The target is a probable bacterial nicotinate-nucleotide adenylyltransferase, with the sequence: MRIGVYGGSFNPPHAGHALVAAWLRWTDRVDEVWLMPAFGHPFDKVNAPFDVRLALCEAVASSVGAWVKVCSVERDLPAPSYTIHTLDHLARAHPAHAFRLGVGADVLPETPKWRAWDRILADYDPIVVGRAGWPTPEGAVDFPGISSTEIRRRAAAGEPIDALVIAATRDRIQAIYGSGPESVT

The starting binder is a 65-residue minibinder, with the sequence: MTEEEKQREENIKAAVDLIQLFGKSPELFTVENVKKLGATESQLKFLAEFFKDSPILKGEKKVLE

Predicted complex (target, then binder):
């Protein structure tokens, strides 16, 4: 199968991630989309714990469709997680799949600095995801500028987040981020 | 937040609700069915922005399977 690997912190995952997943699948770029939460140190106070972010991604996948999967592989790899190492691992583990990397337009300026970016281009043929506020690459579509940072800010301020998240995740996101540091579990 | 940003958030919510509704039966995600569900012209334009090169809003089942 053609698999789009869509990496990110997912802290939390949001409506923008769901739109991108649907775009990748329903414009015939991939057969499945794999949401791949970044793994971090267990005491990283910037991100919610990996298992919390993983569970939120599972709720997004269950809500969107059977063609969305959650990939926890970065937890099983040596830190720091290099994208090329993760993609090579997935390709070895799944020889019947062809992997393409989903990359946001907001990340593109930094990608030449990534380990083995030339190999990622050659072997994993990145799919660029447009983002409002950034130049739209050729062949990409601009997605709304939804950010996990704005969602966390609204949750902490008691502002509504319904328009920015998947309905199945709203109450959990509010509980996780809604009272600042003490609400992070 | 501008009126444009507010409208875009409303269109995002509507699009995500439709994606969830049709996620298990994508062959039903057509302009005809979306209109029957009460989608506004603004919402249809927003959906077309993301799926303009896809047959999904045209009702082509083969591409979605």
């Amino acid at each position: 199968m053609r698999i789009g690997v869509y990496g990110g912190s997912f802290n939390p995952p949001h409506a923008g991630h769901a739109l991108v997943a649907a775009w990748l699948r329903w414009t015939d770029r991939v057969d499945e989309v794999w949401l791949m939460p970044a793994f971090g140190h267990p005491f990283d106070k910037v991100n919610a714990p990996f298992d919390v972010r993983l569970a939120l991604c599972e709720a997004v996948a269950s809500s969107v469709g059977a063609w969305v999967k959650v990939c926890s592989v970065e937890r099983d790899l040596p830190a720091p997680s290099y994208t090329i190492h993760t993609l090579d691992h997935l390709a070895r583990a799944h020889p019947a799949h062809a992997f393409r990397l989903g990359v946001g337009a907001d990340v593109l300026p930094e990608t030449p600095k990534w380990r083995a970016w030339d190999r990622i281009l050659a072997d994993y043929d990145p799919i660029v995801v447009g983002r409002a506020g950034w130049p739209t690459p050729e062949g990409a579509v601009d997605f709304p500028g939804i950010s996990s940072t704005e969602i966390r800010r609204r949750a902490a301020a008691g502002e509504p987040i319904d328009a920015l998240v998947i309905a199945a995740t709203r109450d959990r996101i509010q509980a996780i981020y809604g009272s600042g540091p003490e609400s992070v579990t | 937040m501008t009126e444009e940003e507010k409208q875009r958030e409303e269109n995002i919510k509507a699009a995500v609700d439709l994606i969830q509704l049709f996620g298990k039966s994508p062959e039903l995600f057509t302009v005809e069915n979306v209109k029957k569900l009460g989608a506004t012209e603004s919402q249809l334009k927003f959906l077309a922005e993301f799926f303009k090169d896809s047959p999904i809003l045209k009702g082509e089942k083969k591409v979605l399977e």

The site combines a largely nonpolar helical face of the target (A15, L19, A22, W23, W26 and T27), a neighboring loop (V141 to I146), and a flank that includes S63, W67, R154, A163, L164 and I166. The binder lays its first helix across this surface, with I12 against target P144 and I146, V16 and I19 against target L19, and E9 in a salt bridge with target R154. From its third helix, F46 and F50 meet the target loop, while F51 rests on target A22, W23 and W26. Binder residues I19, P26, F29 and I56 also gather around W26.

All structures and binding changes described here are predictions of a computational model, not experimental observations. Each round edits the parent, meaning the best design up to that point, and is compared with it.

Round 1 introduces R8E, in the first helix. Relative to the parent, the edit is predicted to favor complex formation. Both the arginine and the glutamate only graze target P144, and elsewhere the binder gives up the hydrogen bonds from its F50 backbone to target W23 and from its L64 backbone to target R25. These contacts do not explain the gain. The charge reversal might act through longer-range electrostatics or through the helix itself, since acidic residues generally suit a helix's amino-terminal turns. R8E is carried forward.

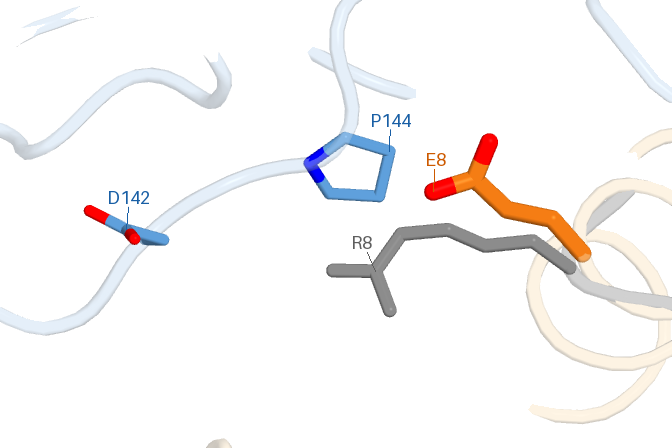
The R8E edit near target D142 and P144, with the old side chain in gray, the new one in orange and target residues in blue. Dashes in these pictures mark polar contacts in a single prediction; the text counts only contacts that most of the models share.

Round 2 makes I56K, in the loop after the third helix, and the predicted result is poorer binding. The isoleucine packs against target W26, whereas the lysine finds no lasting partner. Binder D53 gains contact with target T27 and a salt bridge to target R29, but binder V16 and S54 lose their packing on target L19 and T27, respectively. A flexible, charged side chain is probably a poor substitute for a compact hydrocarbon beside the indole ring, and the new salt bridge does not appear to compensate. The parent keeps I56.

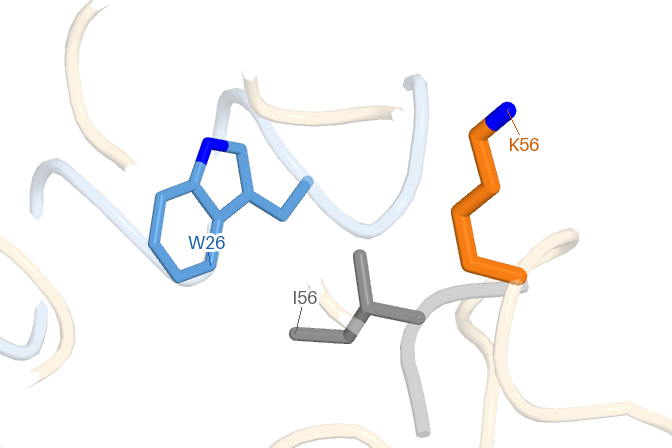
The I56K edit beside target W26.

In round 3, F51R appears strongly detrimental to predicted binding. In the parent, this third-helix phenylalanine lies against target A22, W23 and W26. With arginine, the model cannot place the binder with confidence, so no new contacts can be described. The likely cause is that a ring suited to a nonpolar, tryptophan-rich patch gives way to a charge that is costly to remove from water. The edit is discarded.

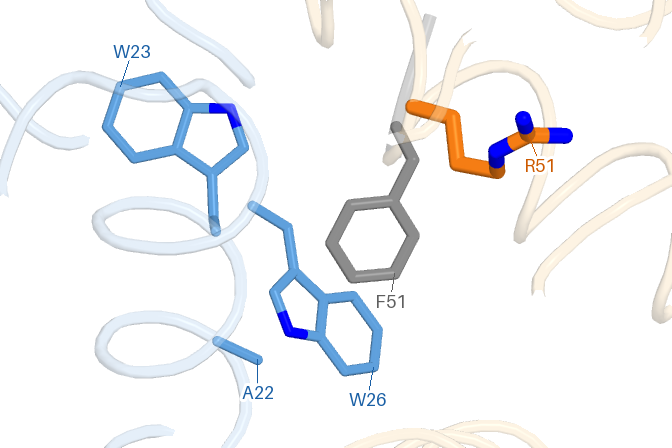
The F51R edit with target A22, W23 and W26.

Round 4 combines E9S/I12K/F29I/K52Q, and with these in place the binder is predicted to fall far short of the parent. Again there is no reliable bound arrangement. In the parent, E9 pairs with target R154 and packs on A163 and L164, I12 covers target P144 and I146, F29 touches target W26, and K52 lies against target V141. Serine cannot form the salt bridge, lysine brings charge to a nonpolar contact, isoleucine removes an aromatic ring, and glutamine removes a charge. Any of these could contribute, and their effects cannot be separated. None is kept.

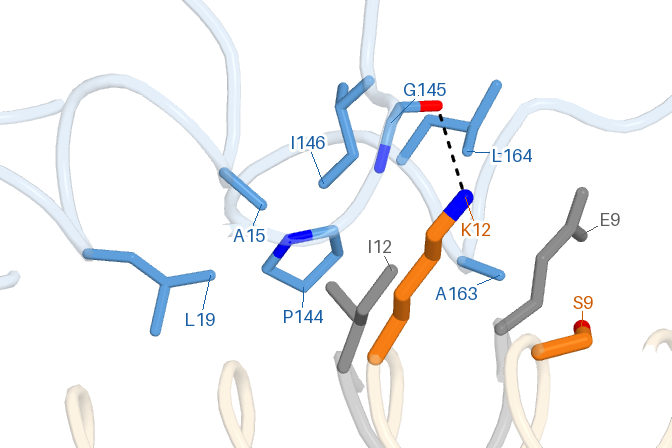
The I12K and E9S edits with target A15, L19, P144, G145, I146, A163 and L164.

Round 5 introduces I56V, which seems to leave predicted complex formation essentially unaffected. Valine is one carbon smaller than isoleucine but is likewise branched and nonpolar, and it maintains the packing on target W26. Set beside the lysine result, this suggests that nonpolar contact with the ring matters more than the exact length of the side chain. With no clear gain, the parent stays as it is.

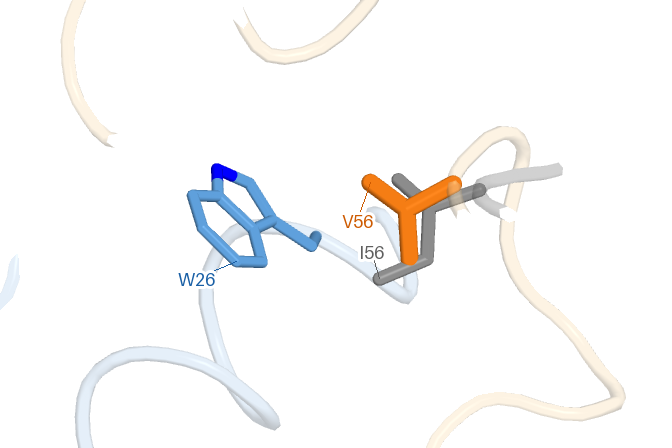
The I56V edit beside target W26.

For I56T, in round 6, the model predicts weaker binding. Threonine has nearly the shape of valine, with a hydroxyl in place of a methyl, yet it does not stay in contact with target W26. As with lysine, binder D53 engages target T27 and R29, while V16 and S54 lose packing. Binder F22 also gains contact with W26, and K13 loses target A163. The contrast with valine points to polarity as the probable liability at position 56. Isoleucine is retained.

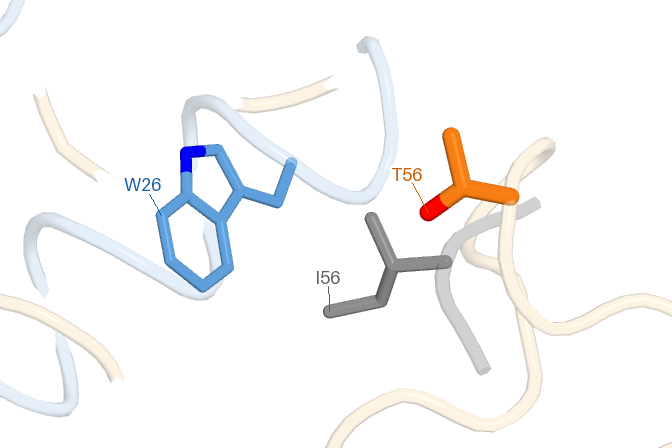
The I56T edit beside target W26.

In round 7, the combination L18F/Q20E/L21K/E49K appears beneficial to predicted binding. In the first helix, positions 18 and 21 have no persistent target contact before or after, and E20 packs on target S63 as the glutamine does. In the third helix, E49 only brushes target V141, and K49 brushes both V141 and D142. Binder V16 and F50 lose their packing on target L19.

A lysine in place of a glutamate might better suit the acidic target D142, although no salt bridge appears. The contacts offer no clear explanation, and no single edit can be credited. All four enter the parent.

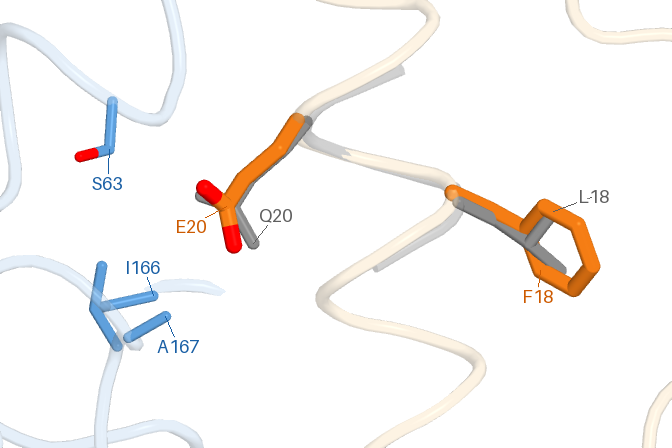
The Q20E and L18F edits with target S63, I166 and A167.

Round 8 makes A15L in the binder's first helix, and the resulting design is predicted to underperform the parent. The alanine sits just within reach of target L19, and the leucine packs against it. The hydrogen bond from the binder's F50 backbone to target W23 also returns. However, binder F46 loses target P144 and binder I56 loses target W26. The larger side chain may crowd the interface and shift its neighbors, so that a local contact comes at the expense of packing elsewhere. The alanine stays.

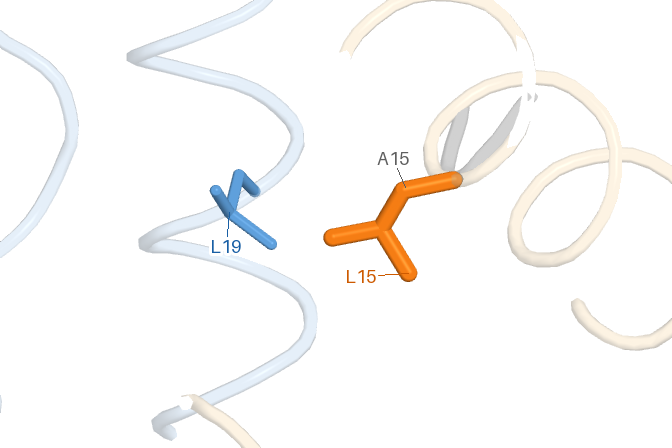
The binder's A15L edit beside target L19.

Round 9 introduces E60F, in the fourth helix. Relative to the parent, it is predicted to favor complex formation strongly. Neither the glutamate nor the phenylalanine holds a contact with the target. The changes lie elsewhere: binder F50 regains target L19, and binder P55 now packs on target T27 and D28. The effect therefore seems indirect. The phenylalanine may help organize the binder's own structure around the loop that carries P55, although the contacts do not establish this. E60F is carried forward.

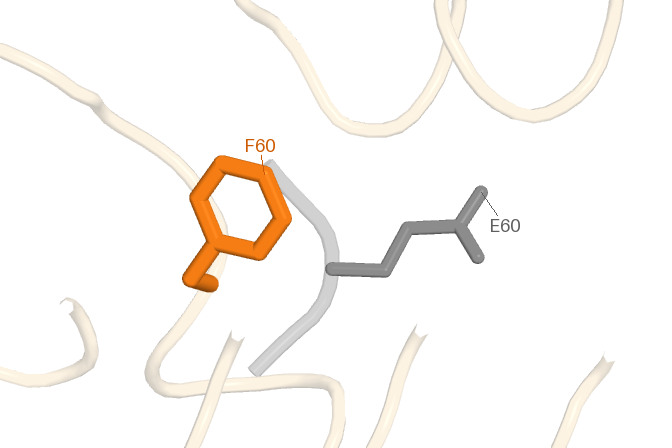
The E60F edit, with the old binder overlaid on the new pose and no target residue near enough to be drawn.

Round 10 makes F50L, with predicted binding about unchanged. The third-helix phenylalanine spans target L19, V141, F143 and P144, whereas leucine keeps only F143. Meanwhile, binder V16 regains target L19, which may offset part of the loss. Position 50 thus appears to tolerate a smaller nonpolar side chain, and an aromatic ring does not seem essential. The parent keeps F50.

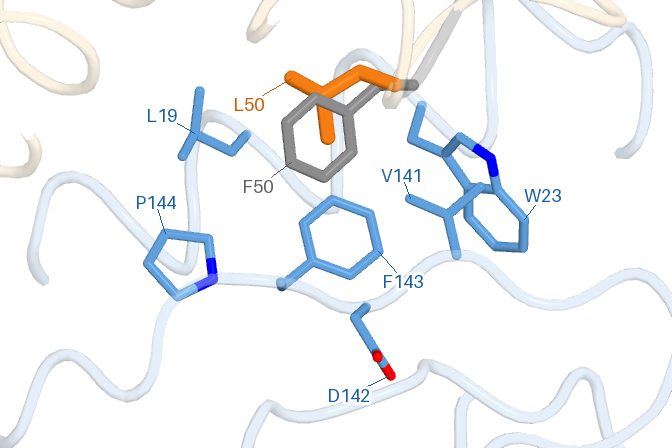
The F50L edit with target L19, W23, V141, D142, F143 and P144.

In round 11, K49Y appears inconsequential for predicted binding. Where the lysine only skims target V141 and D142, the tyrosine packs on both and forms a hydrogen bond to the D142 backbone. The closer fit brings no clear advantage, perhaps because a hydrogen bond at the edge of the site largely replaces one with water. K49 remains.

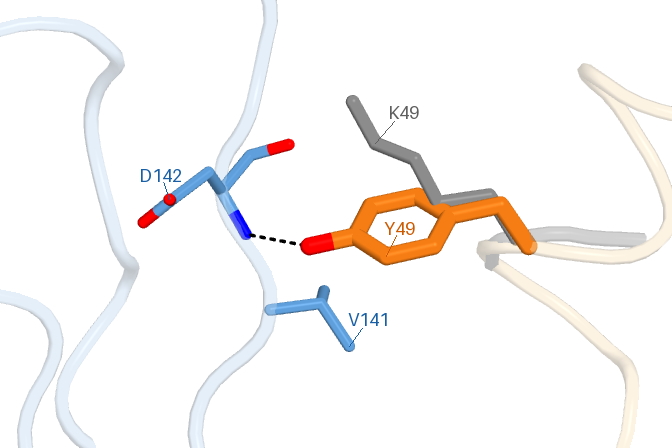
The K49Y edit with target V141 and D142.

With L57Q in place, in round 12, the binder is predicted to perform far worse than the parent. This loop leucine packs on target W26, and the glutamine makes no sustained target contact. The disturbance also reaches other positions: binder I19 leaves W26 and picks up target V64, E20 loses target S63, and F46 loses target L19. A new hydrogen bond from binder K24 to the target S63 backbone, and packing of binder S54 on target T27, do not rescue the design. Leucine probably helps hold together the nonpolar cluster around W26, a role for which a polar amide is ill suited. The edit is dropped.

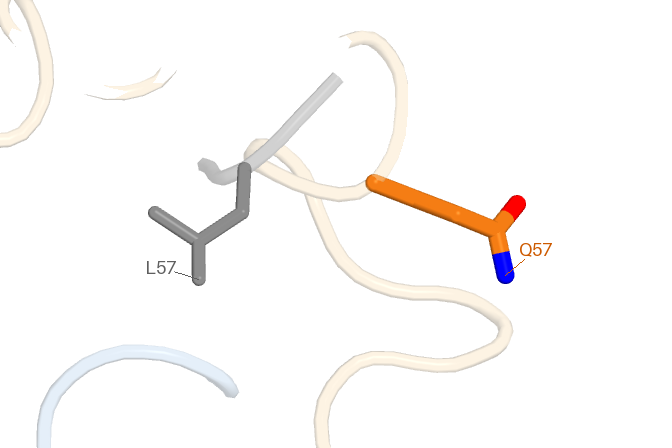
The L57Q edit, with the old binder overlaid on the new pose and no target residue near enough to be drawn.

Round 13 introduces L57P, which the model expects to disfavor complex formation, though less severely than glutamine does. Proline still packs on target W26. However, binder I56 loses that same ring, F50 loses target L19, and the G23 backbone no longer hydrogen bonds to target W67. Proline's nonpolar ring may preserve part of leucine's role, while its short reach and constrained backbone distort the loop. Both variants are consistent with a need for leucine's size as well as its nonpolar character, and L57 is retained.

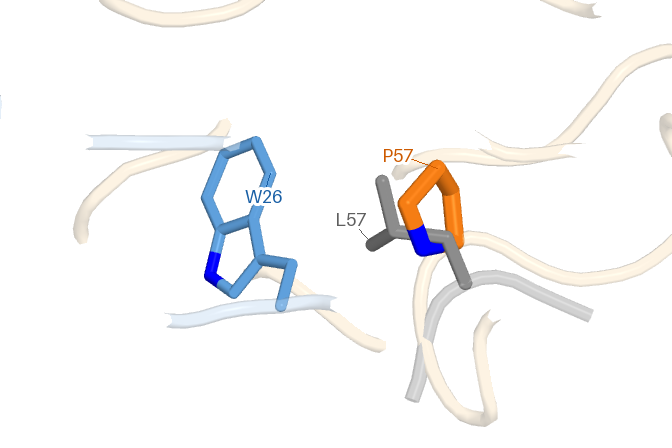
The L57P edit beside target W26.

Round 14 combines E20Y/F22I/F29T/I56M, for which the prediction is poorer binding. Y20 keeps target S63 but lacks the contact that E20 makes with target I166 in the current parent. I22 packs on target W26, which F22 only grazes, while T29 loses the contact that F29 makes with that ring. M56 keeps W26 and extends to target R25 and D28. Elsewhere, binder V16 gains target I166, but binder P26 loses W26, F46 loses target L19, and the hydrogen bond from G23 to target W67 disappears.

Weaker packing by the loop that carries positions 26 and 29 is a plausible cause, but no edit is isolated. In particular, the result does not show that methionine is unsuitable at position 56. The parent is unchanged.

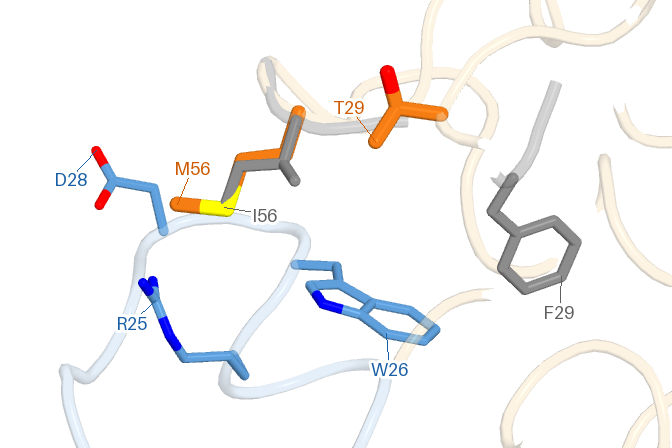
The I56M and F29T edits with target R25, W26 and D28.

In round 15, F50Y appears to make little difference to predicted binding. The tyrosine keeps target L19, V141 and F143, trades P144 for W23, and adds a hydrogen bond to the target D142 backbone. Binder V16 and I19 gain target I166 and V64, respectively, and binder E20 forms a hydrogen bond to target S63. These additions yield no clear net gain. Together with the leucine result, this suggests that position 50 accepts several bulky, mostly nonpolar side chains. F50 stays.

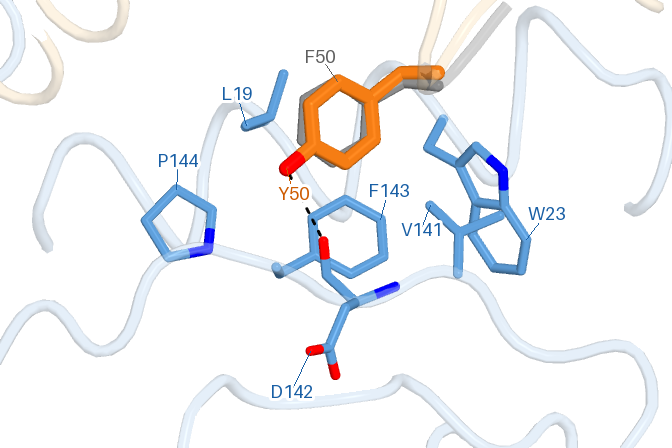
The F50Y edit with target L19, W23, V141, D142, F143 and P144.

With E20A in place, in round 16, the binder is predicted to roughly match the parent. The glutamate packs on target S63 and I166, whereas alanine only just reaches S63, and binder V16 picks up I166. Neither the charge nor the length of this side chain seems to be required, which also cautions against crediting Q20E for the gain in round 7. The parent keeps E20.

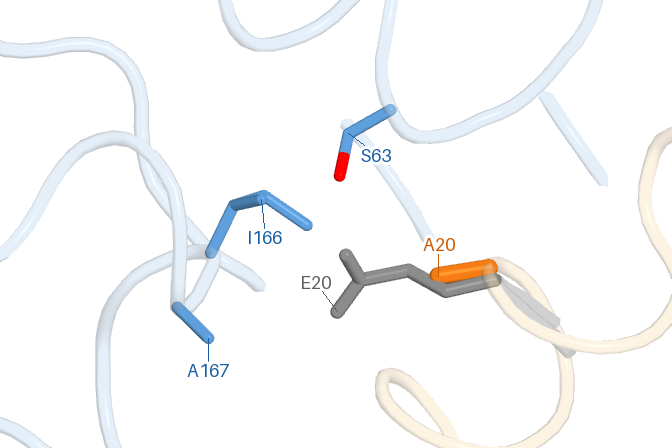
The E20A edit with target S63, I166 and A167.

The best design overall is the one from round 9, which carries R8E/L18F/Q20E/L21K/E49K/E60F. It is predicted to bind far better than the starting design, and its interface is modelled with confidence. Its sequence is: MTEEEKQEEENIKAAVDFIEKFGKSPELFTVENVKKLGATESQLKFLAKFFKDSPILKGFKKVLE

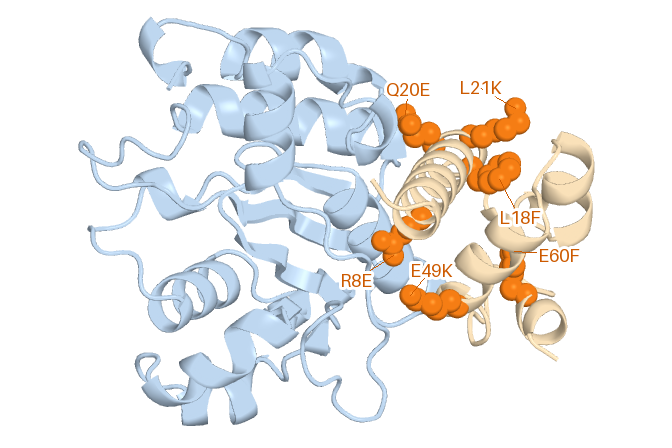
The final complex, with the target in pale blue, the binder in pale orange and the side chains that differ from the start as orange spheres.

For this target, the predictions favor above all a nonpolar cluster around W26, supplied by binder I19, P26, F29, F51, I56 and L57. The clearest preferences are phenylalanine at 51, against target A22, W23 and W26, leucine at 57, and a branched hydrocarbon, isoleucine or valine, at 56. Binder F46 and F50 link target L19 to the loop around P144, with leucine or tyrosine also tolerated at 50. The best design also retains I12 on target P144 and I146, the salt bridge from E9 to target R154, and the G23 backbone hydrogen bond to target W67, although none of these is tested alone.

Binder positions 20 and 49 appear permissive, and extra contacts from tyrosine at 49 or 50 bring no predicted benefit. The model favors glutamate at 8 and especially phenylalanine at 60, even though they make little or no contact with the target. It argues against charged or polar replacements at 51, 56 and 57, proline at 57, and enlarging the binder's A15 to leucine, which gains a contact at the apparent cost of existing packing.